# Substitutions in an antibody Fv designed against a WD40 repeat domain

The target was a WD40 repeat domain-containing protein from *Planotetraspora silvatica*, possibly just one domain of it. The site combined hydrophobic strand residues with neighbouring loops that carried several charges. Nothing here was measured: all structures and outcomes were predicted.

Target sequence: MARATLTGHIDGVAAVVFRPDGTVLATVCRDRTARLWDVRSPYTPRPLGILEGHTDWIRGVAFSPDGIALATTSGDKAVRLWDVRSPNRPQQLAALKGHSAWVWGVAFSPDGTTLATAGGDNIVRLWRAAEGG

Starting Fv: VH: QVQLVQSGAEVKKPGSSVKVSCKASGGTLSMYAISWVRQAPGQGLEWMGGIIIVADEINYAQKFQGRVTITADESTSTAYMELSSLRSEDTAVYYCARKPILPSGYTGEVWGQGTTVTVSS VL: QSVLTQPPSVSEAPRQRVTISCSGSSSNIGGYDVNWYQQLPGKAPKLLIYYDDERISGVSDRFSGSKSGTSASLAISGLQSEDEADYYCAAKDSSLNAYVFGGGTQLTVL

A model of the two together, with the target as the first chain:
Amino acid sequence: MARATLTGHIDGVAAVVFRPDGTVLATVCRDRTARLWDVRSPYTPRPLGILEGHTDWIRGVAFSPDGIALATTSGDKAVRLWDVRSPNRPQQLAALKGHSAWVWGVAFSPDGTTLATAGGDNIVRLWRAAEGG
Amino acid sequence: QVQLVQSGAEVKKPGSSVKVSCKASGGTLSMYAISWVRQAPGQGLEWMGGIIIVADEINYAQKFQGRVTITADESTSTAYMELSSLRSEDTAVYYCARKPILPSGYTGEVWGQGTTVTVSS
Amino acid sequence: QSVLTQPPSVSEAPRQRVTISCSGSSSNIGGYDVNWYQQLPGKAPKLLIYYDDERISGVSDRFSGSKSGTSASLAISGLQSEDEADYYCAAKDSSLNAYVFGGGTQLTVL
Repeated sequence: MARATLTGHIDGVAAVVFRPDGTVLATVCRDRTARLWDVRSPYTPRPLGILEGHTDWIRGVAFSPDGIALATTSGDKAVRLWDVRSPNRPQQLAALKGHSAWVWGVAFSPDGTTLATAGGDNIVRLWRAAEGG
Repeated sequence: QVQLVQSGAEVKKPGSSVKVSCKASGGTLSMYAISWVRQAPGQGLEWMGGIIIVADEINYAQKFQGRVTITADESTSTAYMELSSLRSEDTAVYYCARKPILPSGYTGEVWGQGTTVTVSS
Repeated sequence: QSVLTQPPSVSEAPRQRVTISCSGSSSNIGGYDVNWYQQLPGKAPKLLIYYDDERISGVSDRFSGSKSGTSASLAISGLQSEDEADYYCAAKDSSLNAYVFGGGTQLTVL
């Protein structure tokens, strides 16, 4: 059975992740963009918003557990946070500083209160995003 | 629970400066936006500026550009707002507010009790 | 003088419904989420509604927010005397590169 191909990135795609509800895909790329895609239809995926702001390759990506925030990590040493409640018009929330080298990995804790980032500075940083409940 | 505890009331002369502190008791300033909002007697709320420490990002409302300085000390979980060249119309209650930078954390928005600054000659 | 325009006051009888309007532009309400704040006399503001229409935990379902185009509304049904307060809409504004509060609306329960 033929499967859909998502095109638009102009360099190597480094990572993909589904939003927890399975209807949106995030892709991150060496072209310094992240992209959101409507994947509710397996035959006709649609491009949604483009996330611009990183100045180097994007390496890592994660959705928050509730699916309304996205984190991206990059060779520009930043961790960027995005409001993706409306994935056709994503909004930048902040660019976190603190890593002194490439930031490779990123993950949210299951309750969404903590963000972990892993850098080429040999540091894992924990960012407390909310007081836990 | 986290509380924002602000410094006490101040009486100032025109032309002087005031620095109001805002301490996050039982919490942190990390991963939060800290805003300063003032309210003159009988008037509405007026956003003055804000800081996101982890992003090295500070923004000021145009009206206060050049007179307001917002800083923070993450090690003490304390934000500061300094307003210079005080005038009588700067008489107001000054609030700080801590807002999560992630959208899922809006239940964590907390306001300080307010600091009354009176500018009189 | 705020770019977000609210009526200065509204009043309504107990148990009735009142709507507080907030009128803006494409640079604020049209592009960004609207928050609503309640300020009781002598108290700091308290967030009631965020993301245009989401209630903060513990806020009665008598409070509801909505947005259409560049206008937003806060509706309060089943009015009670403890609803007497000042109400502010707020949003980011891309032209001002700032957060903006509306001028505020004083609600009186008759």

Numbering is sequential along each chain. Binder residues are marked VH or VL; unmarked residues belong to the target.

At the start, VH M31 and VH V54 lay against W127, and VH R98 formed a salt bridge with E131. In CDR-H3, VH L102 and VH P103 covered a hydrophobic patch including L81, F108 and L93, while VL lay beside D83 and R85. Each trial was built on and compared with the baseline, the best design so far.

## Trial 1

In VH, S to D at position 30 with I to T at position 58 was predicted to be tolerated, leaving the baseline unchanged. The CDR-H1 serine had only grazed R128; aspartate rested against W127 and R128 and hydrogen-bonded to the R128 backbone, without a net benefit. VH position 58 made no lasting contact either way.

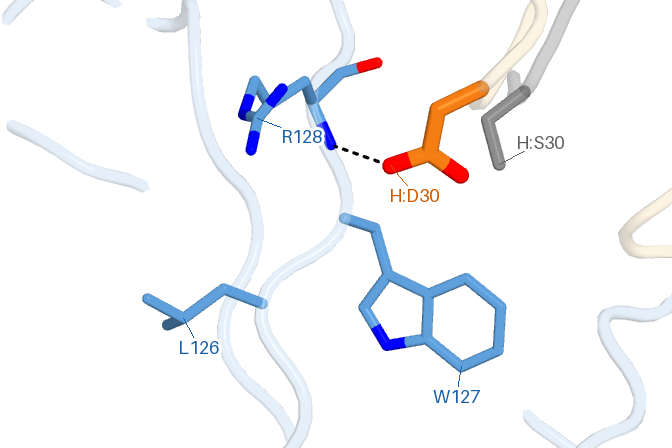
VH S to D at position 30 near W127 and R128, with the old side chain gray, the new one orange and target residues blue. Each close-up shows one of several predicted models, with close polar atoms joined by dashes; the text counts only contacts that most of the models share.

## Trial 2

Two VH substitutions, S to D at position 30 and G to F at position 105, came out ahead in the prediction and became the baseline. The aspartate repeated its earlier contacts. Where the CDR-H3 glycine had made no stable contact, phenylalanine lay across G112, T113, A129 and A130. Such small residues can leave room for a flat ring, and the neutral first trial suggested that this ring mattered more than the aspartate.

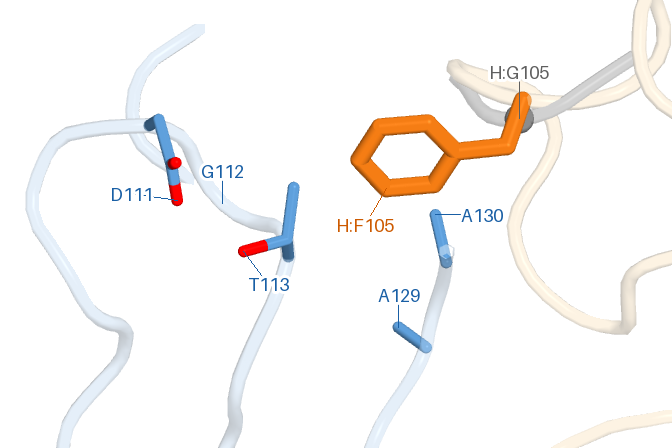
VH G to F at position 105, with G112, T113, A129 and A130.

## Trial 3

VH Y to L at position 106 and VL Y to R at position 51 made no appreciable predicted difference and were not kept. VH position 106 lost its faint contact with L93. VL Y51 had hydrogen-bonded to D83 and rested on R85; arginine instead put a like charge near R85, at no evident overall cost.

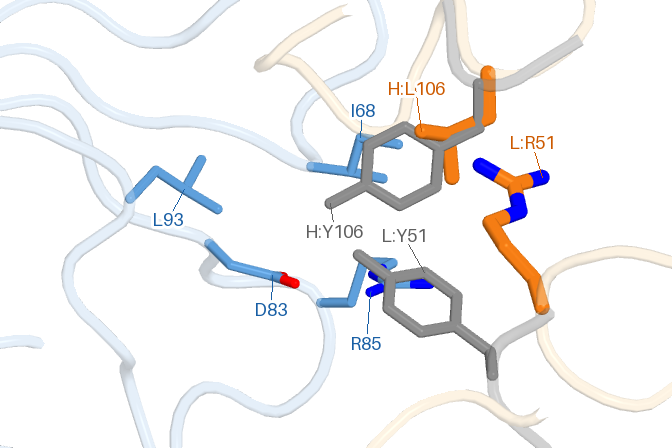
VH Y to L at position 106 and VL Y to R at position 51, with D83, R85 and L93.

## Trial 4

VH V to Y at position 54 plus VL Y to D at position 51 came out level in the prediction, so the baseline stood. The CDR-H2 tyrosine retained valine's W127 contact and backbone hydrogen bond with K97, and added a hydrogen bond to R125. VL D51 exchanged the D83 hydrogen bond for a salt bridge with R85. Exposed polar contacts often gain little over contact with water.

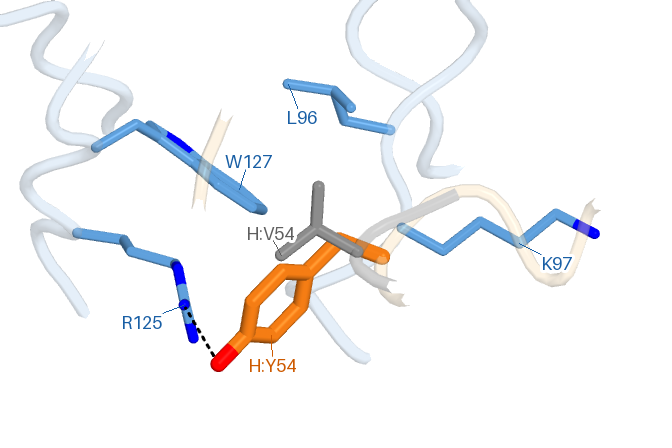
VH V to Y at position 54, with K97, R125 and W127.

## Trial 5

The pairing of VH F to V at position 105 and VL Y to M at position 51 fell behind in the prediction and was dropped. Valine reached only A130 of the surface that phenylalanine had covered. Methionine stayed against R85 but lost the D83 hydrogen bond. Since earlier variants had shed that bond harmlessly, the missing ring seemed the likelier cause.

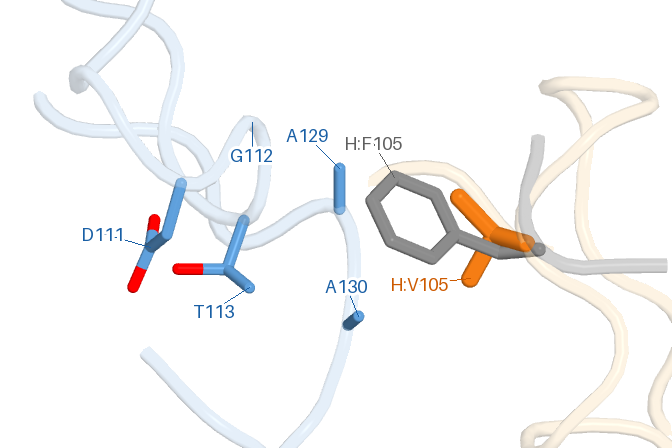
VH F to V at position 105, with G112, T113, A129 and A130.

## Trial 6

In VH, V to Q at position 54 and R to K at position 98 were predicted to be tolerated, and the baseline was retained. Glutamine preserved the K97 backbone bond and W127 contact while hydrogen-bonding to R125. Lysine, also positive, maintained the E131 salt bridge.

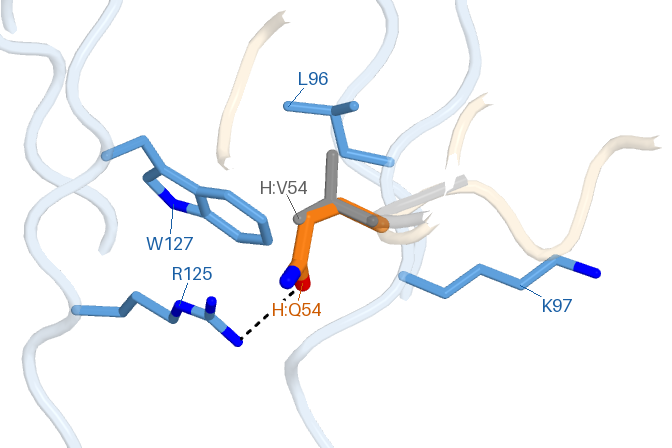
VH V to Q at position 54, with K97, R125 and W127.

## Trial 7

The VH pair D to T at position 30 and R to E at position 98 came out far behind in the prediction and was discarded. Threonine let go of W127 and R128. Glutamate could not pair with the equally negative E131, and the hydrogen bond from VH Y32 to E131 also vanished. The charge reversal was a plausible cause, although it was not tested alone.

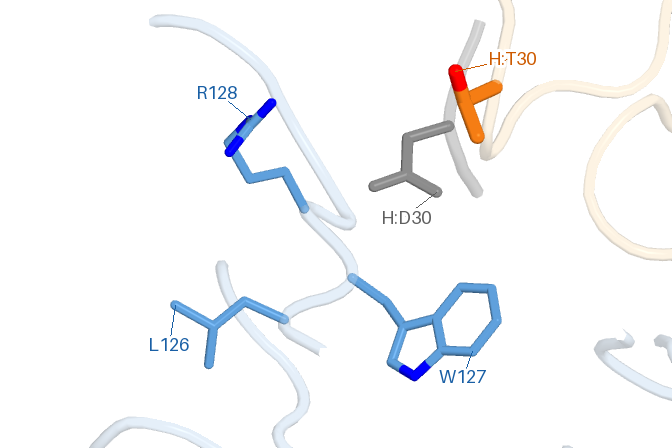
VH D to T at position 30, with W127 and R128.

## Trial 8

VH F to L at position 105, together with VL Y to R at position 51, was predicted to be damaging and was not kept. Leucine held A129 and A130 but missed G112 and T113. Arginine hydrogen-bonded to the R85 backbone despite their like charges. Its harmless appearance in trial 3 pointed toward the leucine.

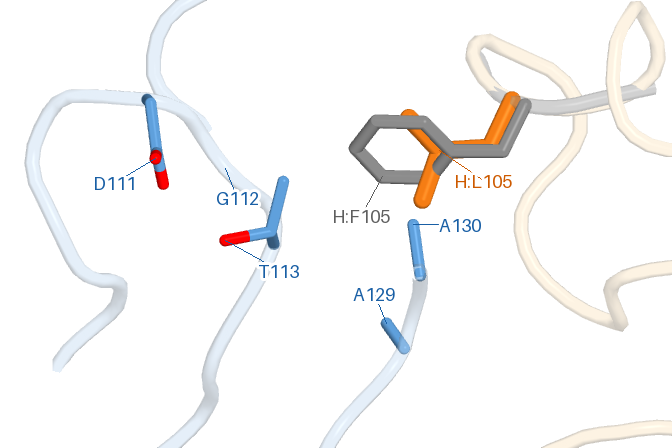
VH F to L at position 105, with G112, T113, A129 and A130.

## Trial 9

With D to F at position 30 and P to I at position 103, both in VH, the design fell far behind in the prediction and was dropped. Phenylalanine kept W127 but lost R128. Isoleucine touched I68, whereas proline had rested on L93. Removing proline may have loosened CDR-H3, but the two effects could not be separated.

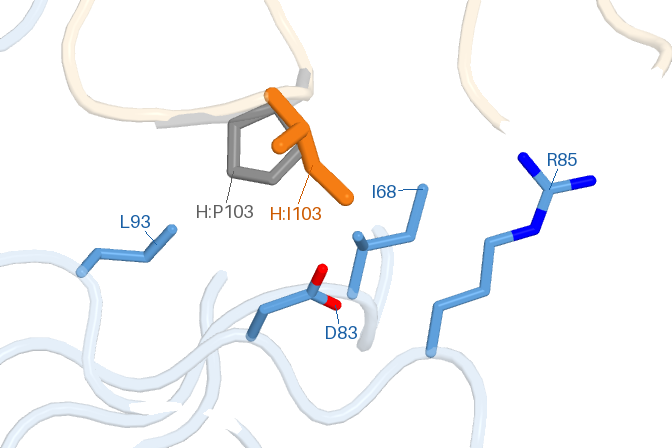
VH P to I at position 103, with I68 and L93.

## Trial 10

In VH, L to Y at position 102 and F to N at position 105 were predicted to be severely damaging, and the baseline stood. Tyrosine kept leucine's F108 and A129 contacts, added S64, A69 and L81, and hydrogen-bonded to the G112 backbone. Asparagine bonded to the A129 backbone and touched A130, but left G112 and T113. The new polar contacts apparently could not replace the lost nonpolar cover.

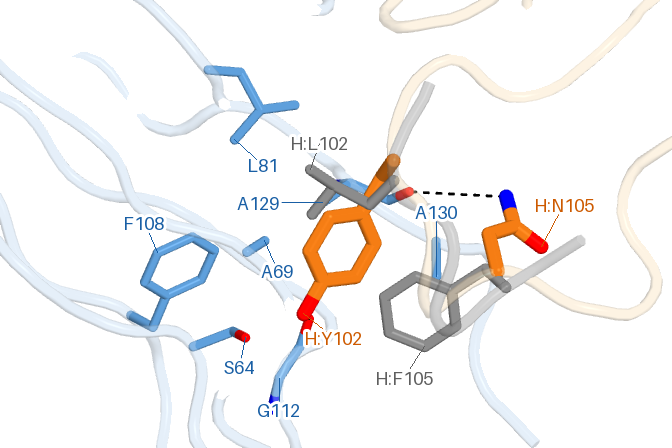
VH L to Y at position 102 and F to N at position 105, with L81, F108, G112, A129 and A130.

## Trial 11

VH A to I at position 55 and VH P to F at position 103 came out far behind in the prediction and were discarded. Alanine had skimmed A95, L96 and K97, and proline had rested on L93. The variant could not be placed reliably, so crowding by the larger side chains remained a guess.

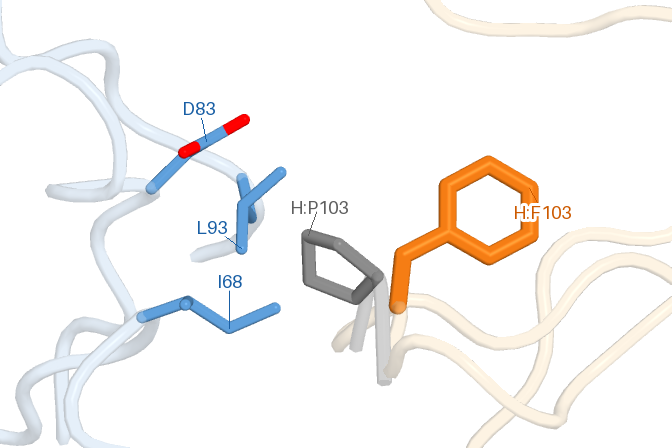
VH P to F at position 103, laid onto the earlier pose, with I68, D83 and L93.

## Trial 12

A VH variant with D to N at position 56 and F to L at position 105 was predicted to be damaging and was set aside. VH position 56 lost only a marginal contact with K97. Leucine reached T113, A129 and A130 this time but again missed G112, consistent with a preference for the broader ring.

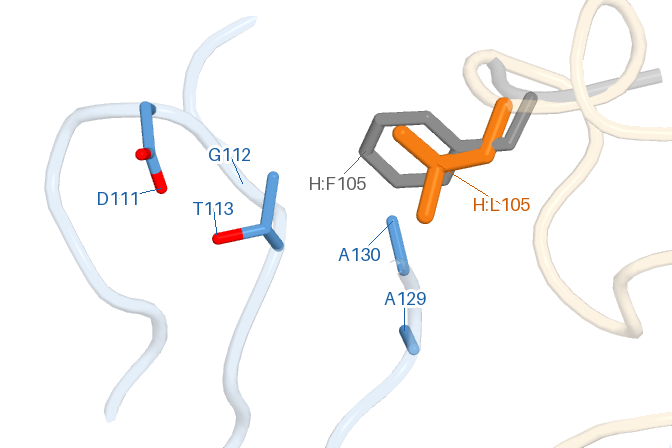
VH F to L at position 105, with G112, T113, A129 and A130.

## Trial 13

In VH, D to V at position 30 with F to T at position 105 landed far behind in the prediction and was dropped. Valine merely brushed R128, losing aspartate's hydrogen bond. Threonine left phenylalanine's patch entirely and only grazed D66. Both losses may have contributed.

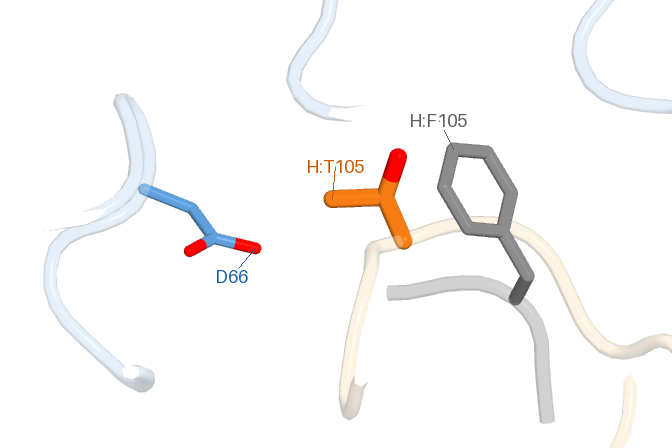
VH F to T at position 105 near D66, with the old binder laid onto the new pose.

## Trial 14

The VH substitutions Y to R at position 32 and L to K at position 102 were predicted to be highly damaging and were not kept. Tyrosine had hydrogen-bonded to E131, and leucine had lain against F108 and A129. No dependable binding arrangement emerged. Burying lysine's charge in a hydrophobic patch was one possible explanation.

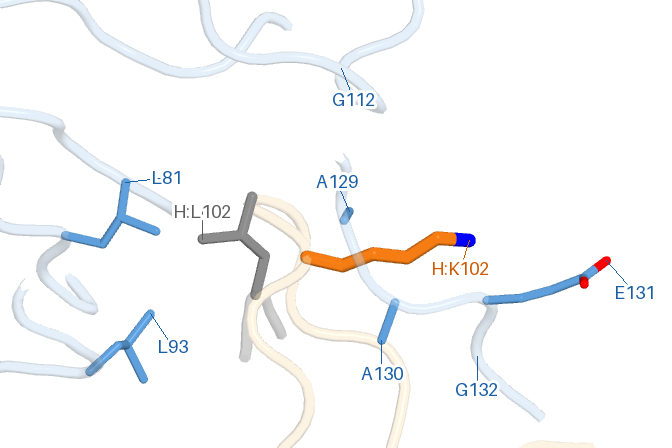
VH L to K at position 102, with L81, L93 and A129.

## Trial 15

In VH, Y to H at position 32 and G to R at position 108 were predicted to be advantageous and formed the new baseline. Histidine gave up the E131 hydrogen bond and only skimmed R128, A129 and A130. Arginine, replacing a CDR-H3 glycine with no persistent contact, reached A130 and hydrogen-bonded to the E131 backbone. Its reach and positive charge plausibly suited this acidic end of the site, though its effect was not isolated.

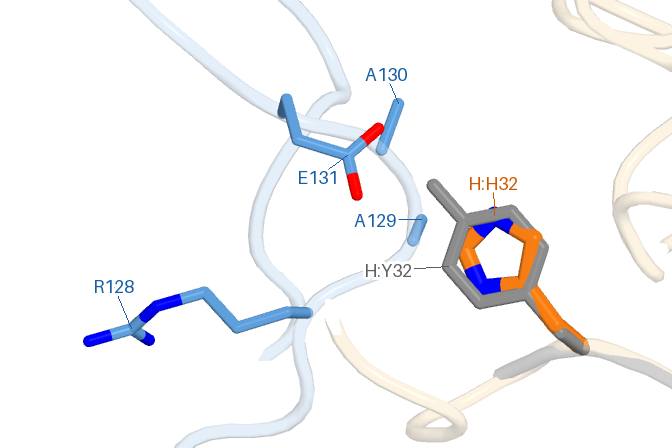
VH Y to H at position 32, with R128, A129, A130 and E131.

## Trial 16

In VL, Y to F at position 32 and D to P at position 33 left the prediction essentially unchanged and were not adopted. A faint Q91 contact disappeared, as did a like-charge approach to D83. Neither new CDR-L1 residue engaged the target consistently, suggesting that these positions were peripheral.

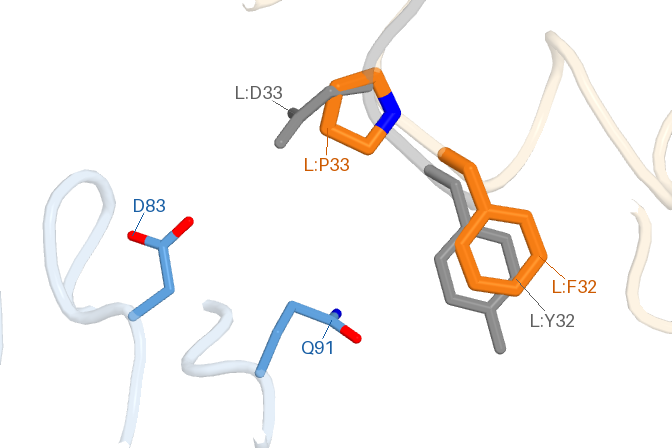
VL Y to F at position 32 and D to P at position 33, with D83 and Q91.

## Trial 17

VH H to Y at position 32 and VH Y to W at position 106 came out ahead in the prediction and were kept. The restored tyrosine regained its E131 hydrogen bond. Tryptophan settled against L93, which the smaller tyrosine had only grazed. Either could explain the gain, which came despite VH D30 losing its W127 and R128 contacts.

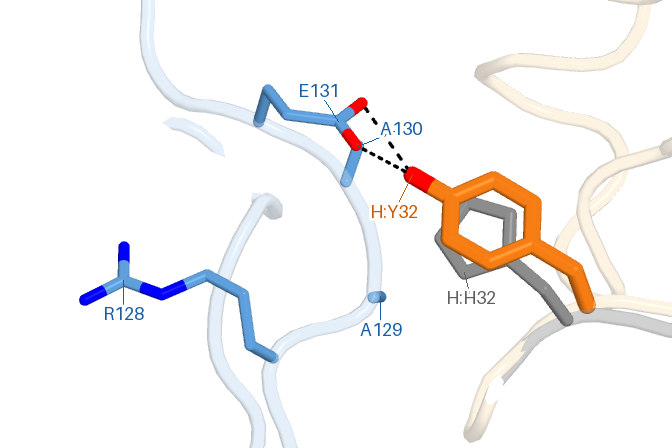
VH H to Y at position 32, with R128, A129, A130 and E131.

## The resulting design

The trial 17 design was the best overall, far ahead of the start in the prediction and with a confidently modelled interface. It carried four net substitutions, all in VH: S to D at position 30, G to F at position 105, Y to W at position 106 and G to R at position 108.

Final Fv: VH: QVQLVQSGAEVKKPGSSVKVSCKASGGTLDMYAISWVRQAPGQGLEWMGGIIIVADEINYAQKFQGRVTITADESTSTAYMELSSLRSEDTAVYYCARKPILPSFWTREVWGQGTTVTVSS VL: QSVLTQPPSVSEAPRQRVTISCSGSSSNIGGYDVNWYQQLPGKAPKLLIYYDDERISGVSDRFSGSKSGTSASLAISGLQSEDEADYYCAAKDSSLNAYVFGGGTQLTVL

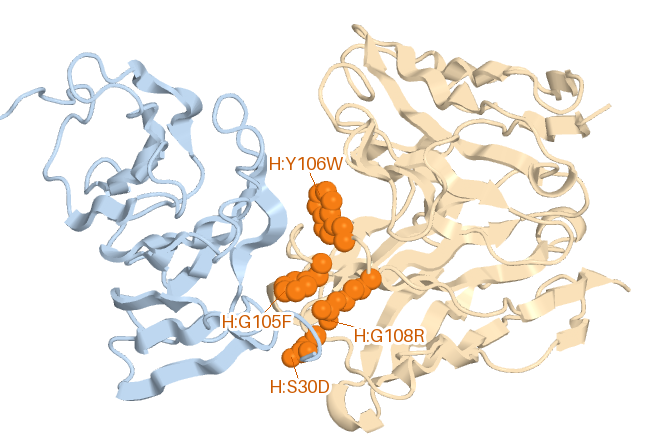
The final complex, with the target pale blue, the binder pale orange and the changed side chains as orange spheres.

## What the target wants from a binder

The predictions favored an interface led by a largely hydrophobic CDR-H3: VH L102 against L81 and A129, VH P103 and VH W106 against L93, and VH F105 across G112, T113 and A130. Around E131, they favored a positive residue, arginine or lysine, at VH position 98, with VH Y32 and VH R108 supplying hydrogen bonds.

VH M31 and VH V54 covered L96 and W127, although tyrosine and glutamine also served at VH position 54. VL position 51 appeared permissive, and the final interface did not rely on contacts from VH D30.

The predictions argued against smaller or polar residues at VH position 105, negative charge at VH position 98, tyrosine or lysine at VH position 102, and bulkier replacements for VH P103. Because substitutions came in pairs, these warnings remained inferences, best supported at VH position 105.